Side-chain swaps in a minibinder against a Porphyromonas AAA domain protein

Target sequence: MKKIIGLYGLPNTGKTTTLKRLIRLFGEKANGEKPVTIDDYRGKKIVIAPGGDTLGVVKANVKTFKEEKADILVSATRTKGGSQDALKEHAKKIGTDVIWVGKNHSASLHEFINEVQVQELRAFIDLIIDNWDSEPKK

Starting binder sequence: MSESEELIELFREIYDNKDDEKAEELLRKVEELAKNEEEGVELMRFVREVFELIKEIRRLRRQ

The two are predicted to dock like this:
Amino acid sequence: MKKIIGLYGLPNTGKTTTLKRLIRLFGEKANGEKPVTIDDYRGKKIVIAPGGDTLGVVKANVKTFKEEKADILVSATRTKGGSQDALKEHAKKIGTDVIWVGKNHSASLHEFINEVQVQELRAFIDLIIDNWDSEPKK
Amino acid sequence: MSESEELIELFREIYDNKDDEKAEELLRKVEELAKNEEEGVELMRFVREVFELIKEIRRLRRQ
């Protein structure tokens, strides 16, 4: 079953930078705030979308997720509002819930905290893949 | 090497080796380097949560 991760946070907390680092961790080149597709990570296709500050951007991220026929979407969003609604609506349509991950922020240790956040996201992706076929219900 | 780079390398080393003693060392450094006590508490909480998540995933896979 397809899965959706939403990395939510206030503007300028490092969401974009973190998701660009995640793209690079998977061996791809970031493309600004545009979604990037990881064609094969442990047999899964992942779309990682660093942009997420508006409803329109997140709707475009969902559109890319659908067009790519990806298994996992990781999208940035704001802390509230329409950007989160776009993810929730699509998750409901495909019979899942959004996995919400809050962005942690530190101006003094921003690079370190973004790295810790990247590893948290990788851990969630790995957990999703480890349990891909064992979920009893939708 | 900057302090952030040192923390990143220490974090990765703990991640690879599951060293609880080095994990406590990292947390002390985060507390020391944070802008203030409130930030230090919050950052340490976050780093601990990530370490616990990673340990749980590894525990499940060993089985």

The site on this Porphyromonas AAA domain protein comprised a loop from Asn104 to Leu109 and the helical stretch from His110 to Asn131. The binder, 63 residues in three helices, laid its first and third helices along that stretch. All three helices met the target's Phe112, and salt bridges joined binder Arg12 to target Glu115 and binder Arg61 to target Asp130. Below, residues numbered above 100 belong to the target, and the rest to the binder unless stated otherwise. All structures and binding outcomes here were computed, with no affinity measurements behind them.

1. The first candidate made two swaps in helix 3 of the starting design, F46Q/L53Y. Phe46 had rested against Asn104, Ile113, Val116 and Gln117, and Leu53 against Ala123 and Phe124. The pair was predicted to be strongly deleterious. Gln46 retained only Asn104, Tyr53 merely grazed Glu120, and Leu43 and Val47 lost contacts too. Helix 3 had apparently given up much of its packing with little in return, though this candidate could not apportion the blame.

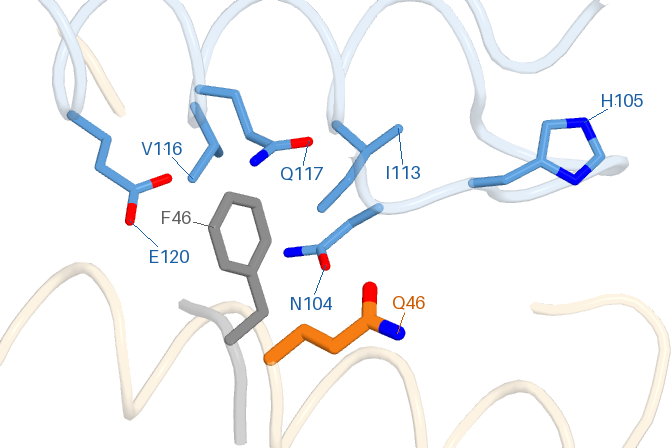
F46Q beside target Asn104, Ile113, Val116, Gln117 and Glu120, with the old side chain gray, the new one orange and target residues blue. In every panel, a dashed line is a polar contact in that particular model; the description keeps to bonds found in a majority of the models.

2. L26F/V47L enlarged two hydrophobic residues, both touching Phe112, with Val47 also reaching Val116. The candidate was predicted to bind much worse. Both new side chains kept those partners, but Phe11 came away from Phe112 and Leu43 from Ser106. Extra bulk may have crowded the cluster around Phe112 and displaced its neighbours.

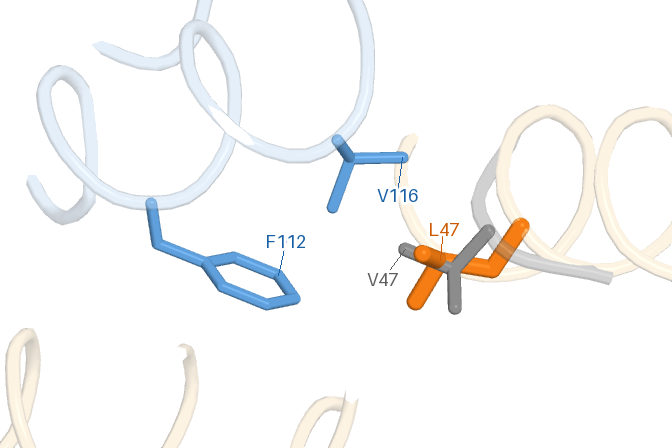
V47L with target Phe112 and Val116.

3. L33G removed a helix 2 side chain that had leaned on Leu109. The swap was predicted to be neutral, and the starting design remained the running best. Gly33 made a backbone hydrogen bond to Ser108, which perhaps offset the lost packing.

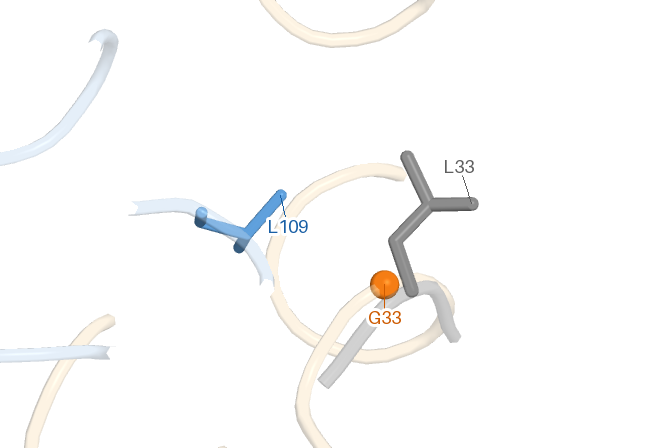
L33G next to target Leu109.

4. R45K exchanged one basic residue for another in helix 3, where Arg45 had only brushed Asn104. Predicted binding was essentially unchanged. Lys45 found no lasting partner, suggesting that the position contributed little to the interface.

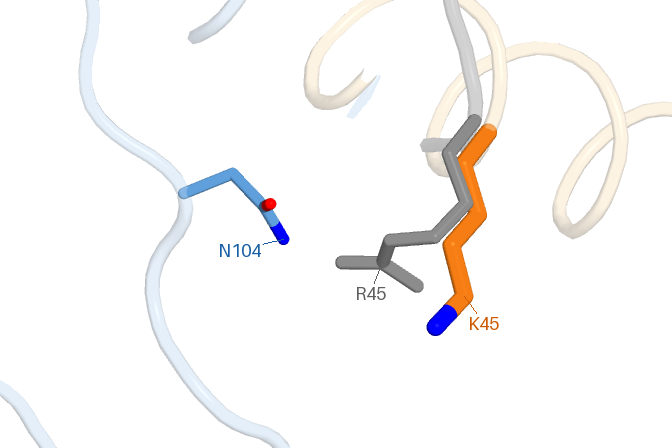
R45K near target Asn104.

5. S4E/I57V altered opposite ends of the interface. Ser4, in helix 1, had been in marginal contact with Leu109, Glu111 and Phe112, while Ile57, in helix 3, sat on Ala123 and Leu127. This candidate was predicted to bind better and became the running best. Glu4 packed against all three of serine's neighbours and hydrogen-bonded to the backbone of His110, Glu111 and Phe112. Val57 kept isoleucine's partners, and Leu53 gained Glu120. The first turn of a helix has unpaired amide groups that suit a carboxylate, so capping of the target helix was a plausible explanation, although the swaps were not tested separately.

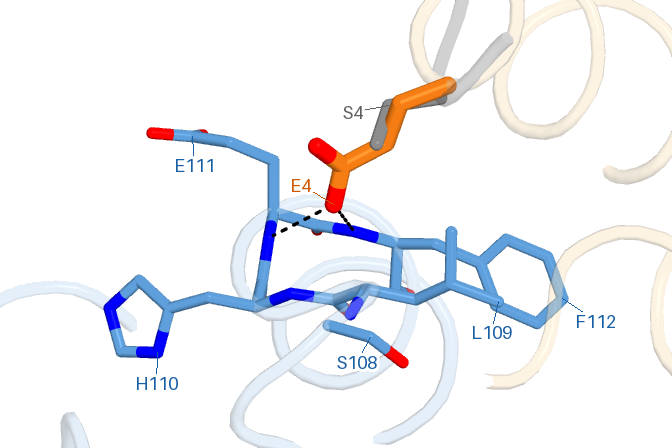
S4E with target residues Ser108 through Phe112.

6. E4M/F46Q replaced that glutamate together with Phe46, which by then touched Asn104, Ile113, Val116, Gln117 and Glu120. By the model, the candidate was far less likely to bind. Met4 preserved the packing but none of the backbone hydrogen bonds. Gln46 hydrogen-bonded to Asn104 and touched Ile113, but lost the other three partners, and Val47 left Val116. Either swap, or both, could have caused the drop.

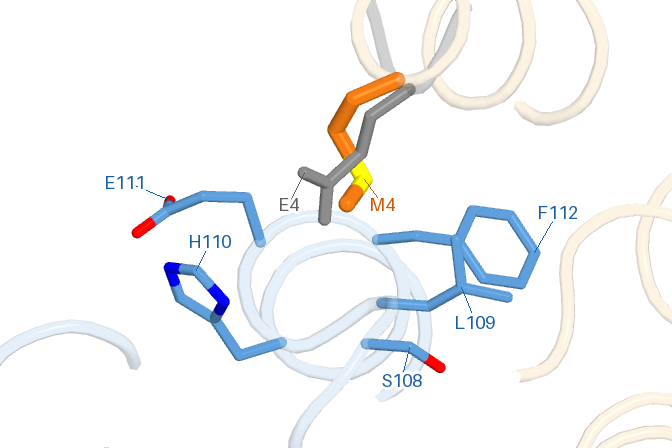
E4M with target residues Ser108 through Phe112.

7. F11W put a larger ring in helix 1, where Phe11 lay against Phe112, Val116 and Gln119. The predicted effect was neutral. Trp11 touched the same three residues, while Val47 lost Val116. There seemed to be room for the indole, but it reached nothing new.

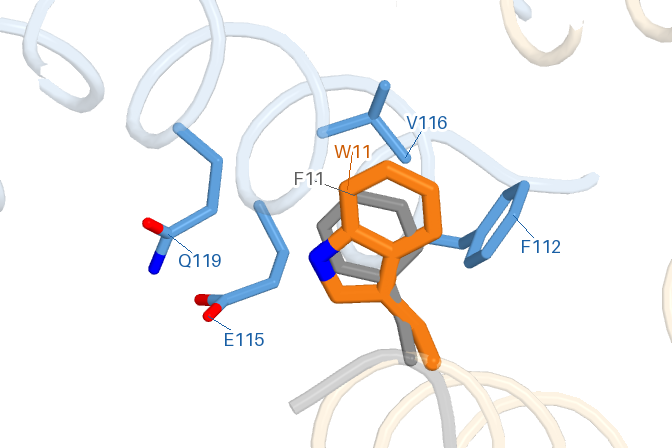
F11W among target Phe112, Glu115, Val116 and Gln119.

8. F46K introduced a positive charge in place of the ring that spanned Asn104, Ile113, Val116, Gln117 and Glu120. It was predicted to be beneficial and was carried forward. Lys46 still packed on Asn104, Ile113 and Gln117 and formed a salt bridge with Glu120. Lysine probably suited this partly polar patch because its methylenes could pack while its amine paired with the acid, a combination that shorter, uncharged glutamine could not offer. The gain came despite lost Val116 contacts and the approach of Glu49 to the like-charged Glu120.

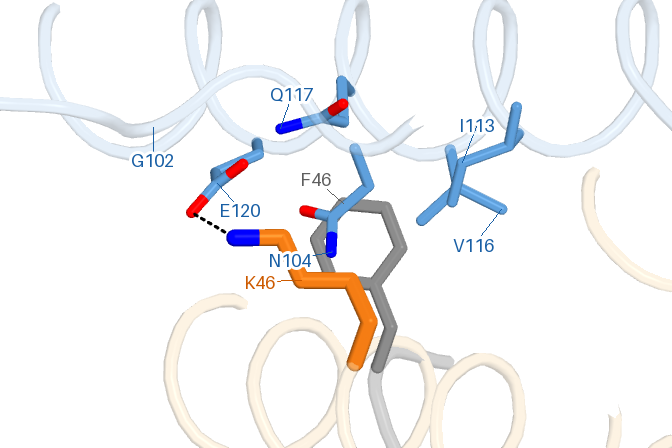
F46K with target Asn104, Ile113, Val116, Gln117 and Glu120.

9. L53Y was now tried alone, at a leucine contacting Glu120, Ala123, Phe124 and Leu127. The candidate was about as likely to bind as the running best, by the model, and was not kept. Tyr53 touched only Glu120 and Phe124, while Val47 regained Val116. This tolerance pointed toward F46Q as the costlier swap in the first candidate, although the background had since changed.

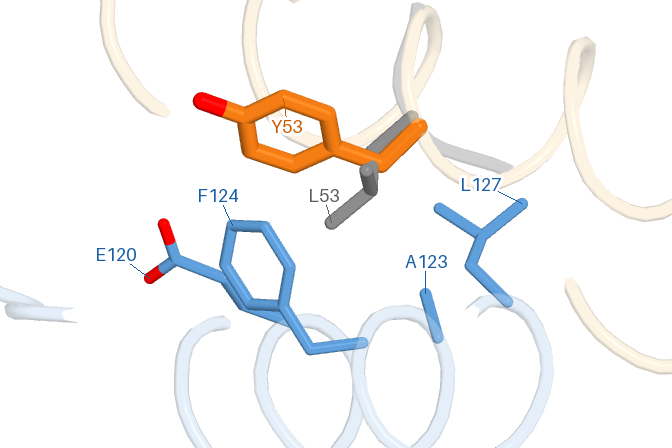
L53Y with target Glu120, Ala123, Phe124 and Leu127.

10. E39P replaced a glutamate near the start of helix 3 that hydrogen-bonded to Ser106 and Ser108 in the target loop. Binding was predicted to be worse. Pro39 made no stable target contact. Glu37 picked up hydrogen bonds to Ser106 and the Ala107 backbone, but Leu43 lost Ser106, Lys46 lost Gln117, and the distant Arg61 lost its bridge to Asp130. Proline could not engage the serine hydroxyls as the carboxylate had, and may also have shifted the helix.

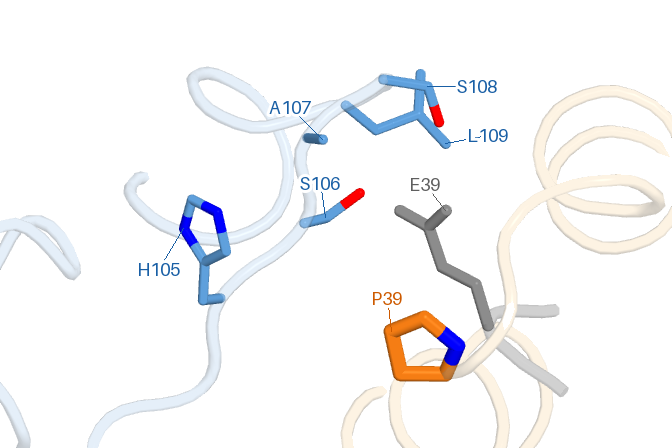
E39P beside target loop residues His105 through Leu109.

11. V47E/L60I changed Val47, which packed on Phe112, and Leu60, which skimmed Leu127, Asp130 and Asn131 at the far end of helix 3. The combination was predicted to be deleterious. Glu47 made only glancing contact with Phe112 and Val116, while Ile60 settled against Asp130. A carboxylate beside that hydrophobic patch would be costly to desolvate, making V47E the likelier cause, though it was not isolated.

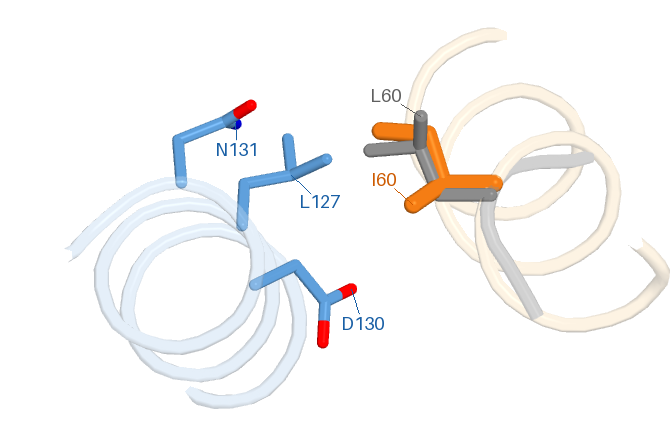
L60I with target Leu127, Asp130 and Asn131.

12. R61A truncated an arginine that formed salt bridges with Asp126 and Asp130 but also lay near the target's Arg42. The prediction showed no appreciable change. Ala61 had no steady contact with the target. Exposed salt bridges at a helix end often contribute little, and relief of repulsion from target Arg42 may have balanced their loss.

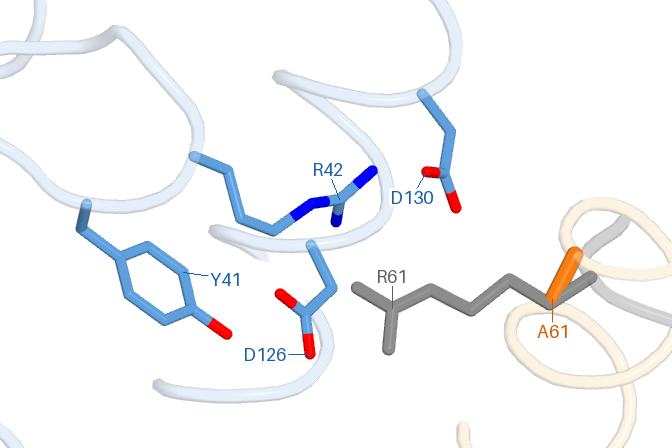
R61A with target Tyr41, Arg42, Asp126 and Asp130.

13. E56R reversed the charge of a helix 3 residue resting on Leu127. This swap was predicted to be neutral. Arg56 rested on the same leucine, so the contact presumably depended on the aliphatic stem that both side chains share.

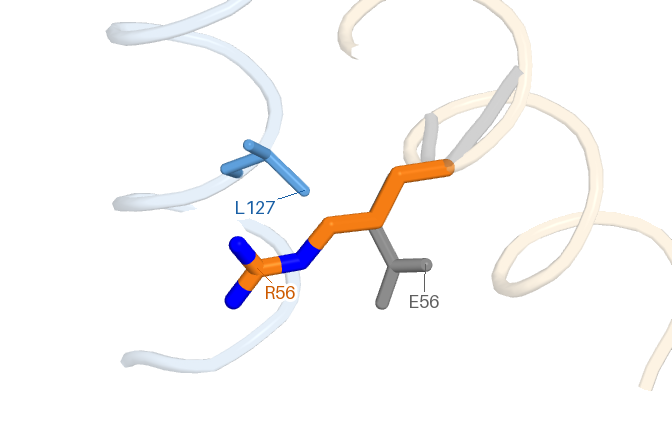
E56R against target Leu127.

14. E4V/L60I combined two swaps to branched hydrophobic residues. Glu4 had packed on Leu109 and Glu111 and bonded to the backbone of His110 through Phe112, whereas Leu60 had only light contact with Leu127, Asp130 and Asn131. The candidate was predicted to bind worse. Val4 scarcely reached the target, and Ile60 again met Asp130. Loss of the helix cap seemed the more probable cause.

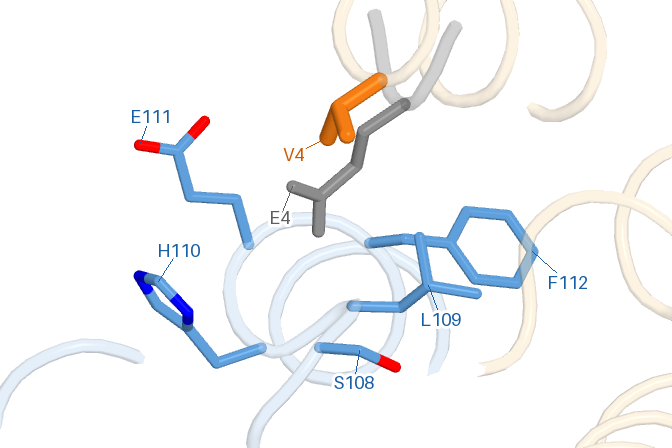
E4V with target residues Ser108 through Phe112.

15. E4Y, on its own, put an aromatic ring in place of the glutamate bonded to the His110, Glu111 and Phe112 backbone. The model made this candidate much less likely to bind. Tyr4 touched Leu109 and hydrogen-bonded to the Ser108 backbone instead. A single hydroxyl on a bulky ring was probably a poor substitute for a carboxylate that could engage several amides at once.

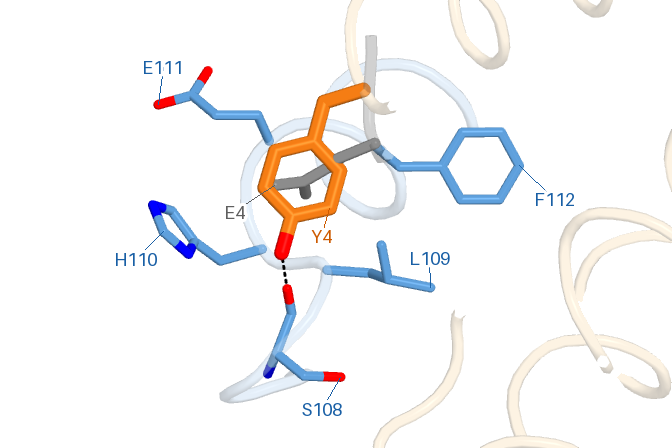
E4Y with target residues Ser108 through Phe112.

16. V30N placed a polar amide in helix 2, where Val30 had packed on Phe112. The swap was predicted to be deleterious. Asn30 held no consistent target contact, Leu26 also lost Phe112, Leu33 lost Leu109, and Glu39 lost its hydrogen bond to Ser106. Tyr15 did gain Ala123. Asparagine, both polar and a poor helix former, may have loosened helix 2 and the hydrophobic cluster it supported.

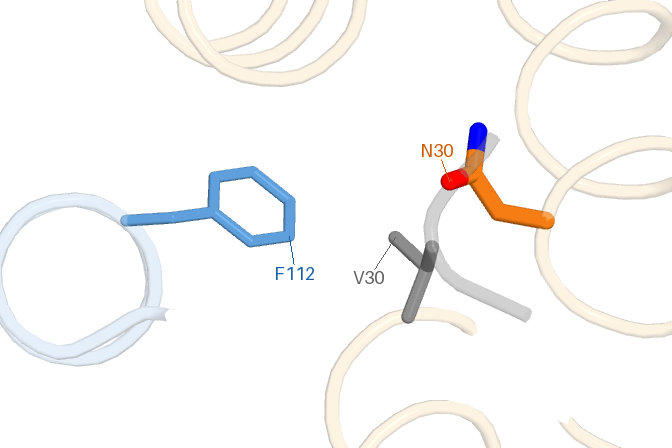
V30N beside target Phe112.

17. E4V was next made alone, again removing the carboxylate from the first turn of the target helix. Predicted binding was worse. Val4 only grazed Leu109, Glu111 and Phe112 and made no hydrogen bonds to them. This swap was therefore sufficient for a loss without L60I, supporting the inference that the glutamate's backbone bonds mattered.

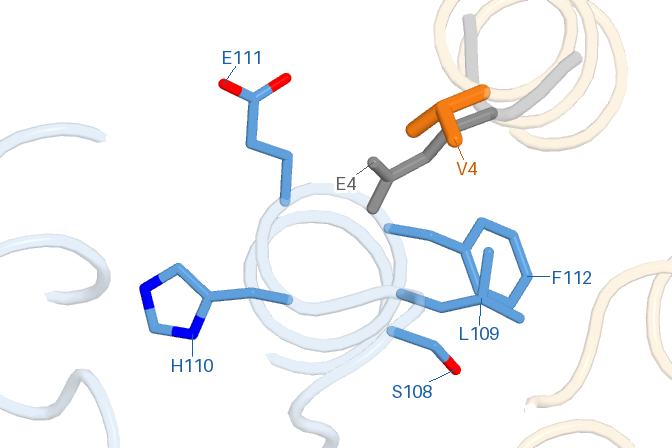
E4V alone, with target residues Ser108 through Phe112.

18. F11I substituted a smaller, branched side chain for the ring that touched Phe112, Val116 and Gln119. The candidate was predicted to bind better and became the running best. Ile11 kept all three partners and added Glu115, and Tyr15 gained hydrogen bonds to the backbone of Arg122 and Ala123. The smaller residue may have let helix 1 seat more closely. The contacts explained the gain only partly, since Leu53 lost Glu120, Ala123 and Leu127, and Arg12 moved back near the target's like-charged Arg21.

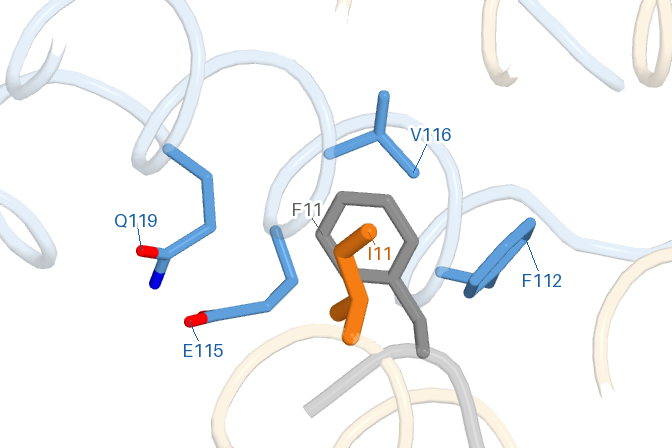
F11I among target Phe112, Glu115, Val116 and Gln119.

That candidate was the best overall. It carried S4E/F11I/F46K/I57V, had a confidently modelled interface, and was predicted to bind far better than the starting design.

Final binder sequence: MSEEEELIELIREIYDNKDDEKAEELLRKVEELAKNEEEGVELMRKVREVFELIKEVRRLRRQ

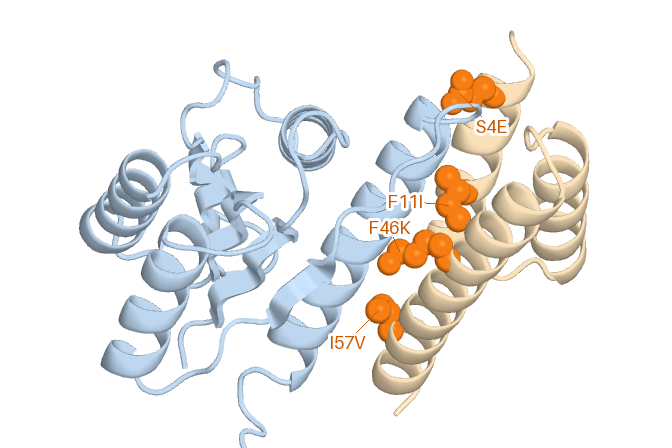
The final complex, with the target pale blue, the binder pale orange and the side chains that differ from the start as orange spheres.

Against this target, the predictions favored a compact hydrophobic centre flanked by well-placed polar groups. The target's Phe112 and Val116 were best met by aliphatic residues: isoleucine at binder position 11, leucine at 26, and valine at 30 and 47. Around them, the predictions favored glutamate at 4 to cap the target helix at His110 through Phe112, glutamate at 39 for Ser106 and Ser108, and lysine at 46 to lie along Ile113 and Gln117 and pair with Glu120. Positions 33, 45, 53, 56 and 61 tolerated the swaps tried. The predictions argued against hydrophobic or aromatic residues at 4, proline at 39 and asparagine at 30. On the less certain evidence of paired swaps, they also disfavored glutamine at 46, an acid at 47, and enlarging 26 and 47 together.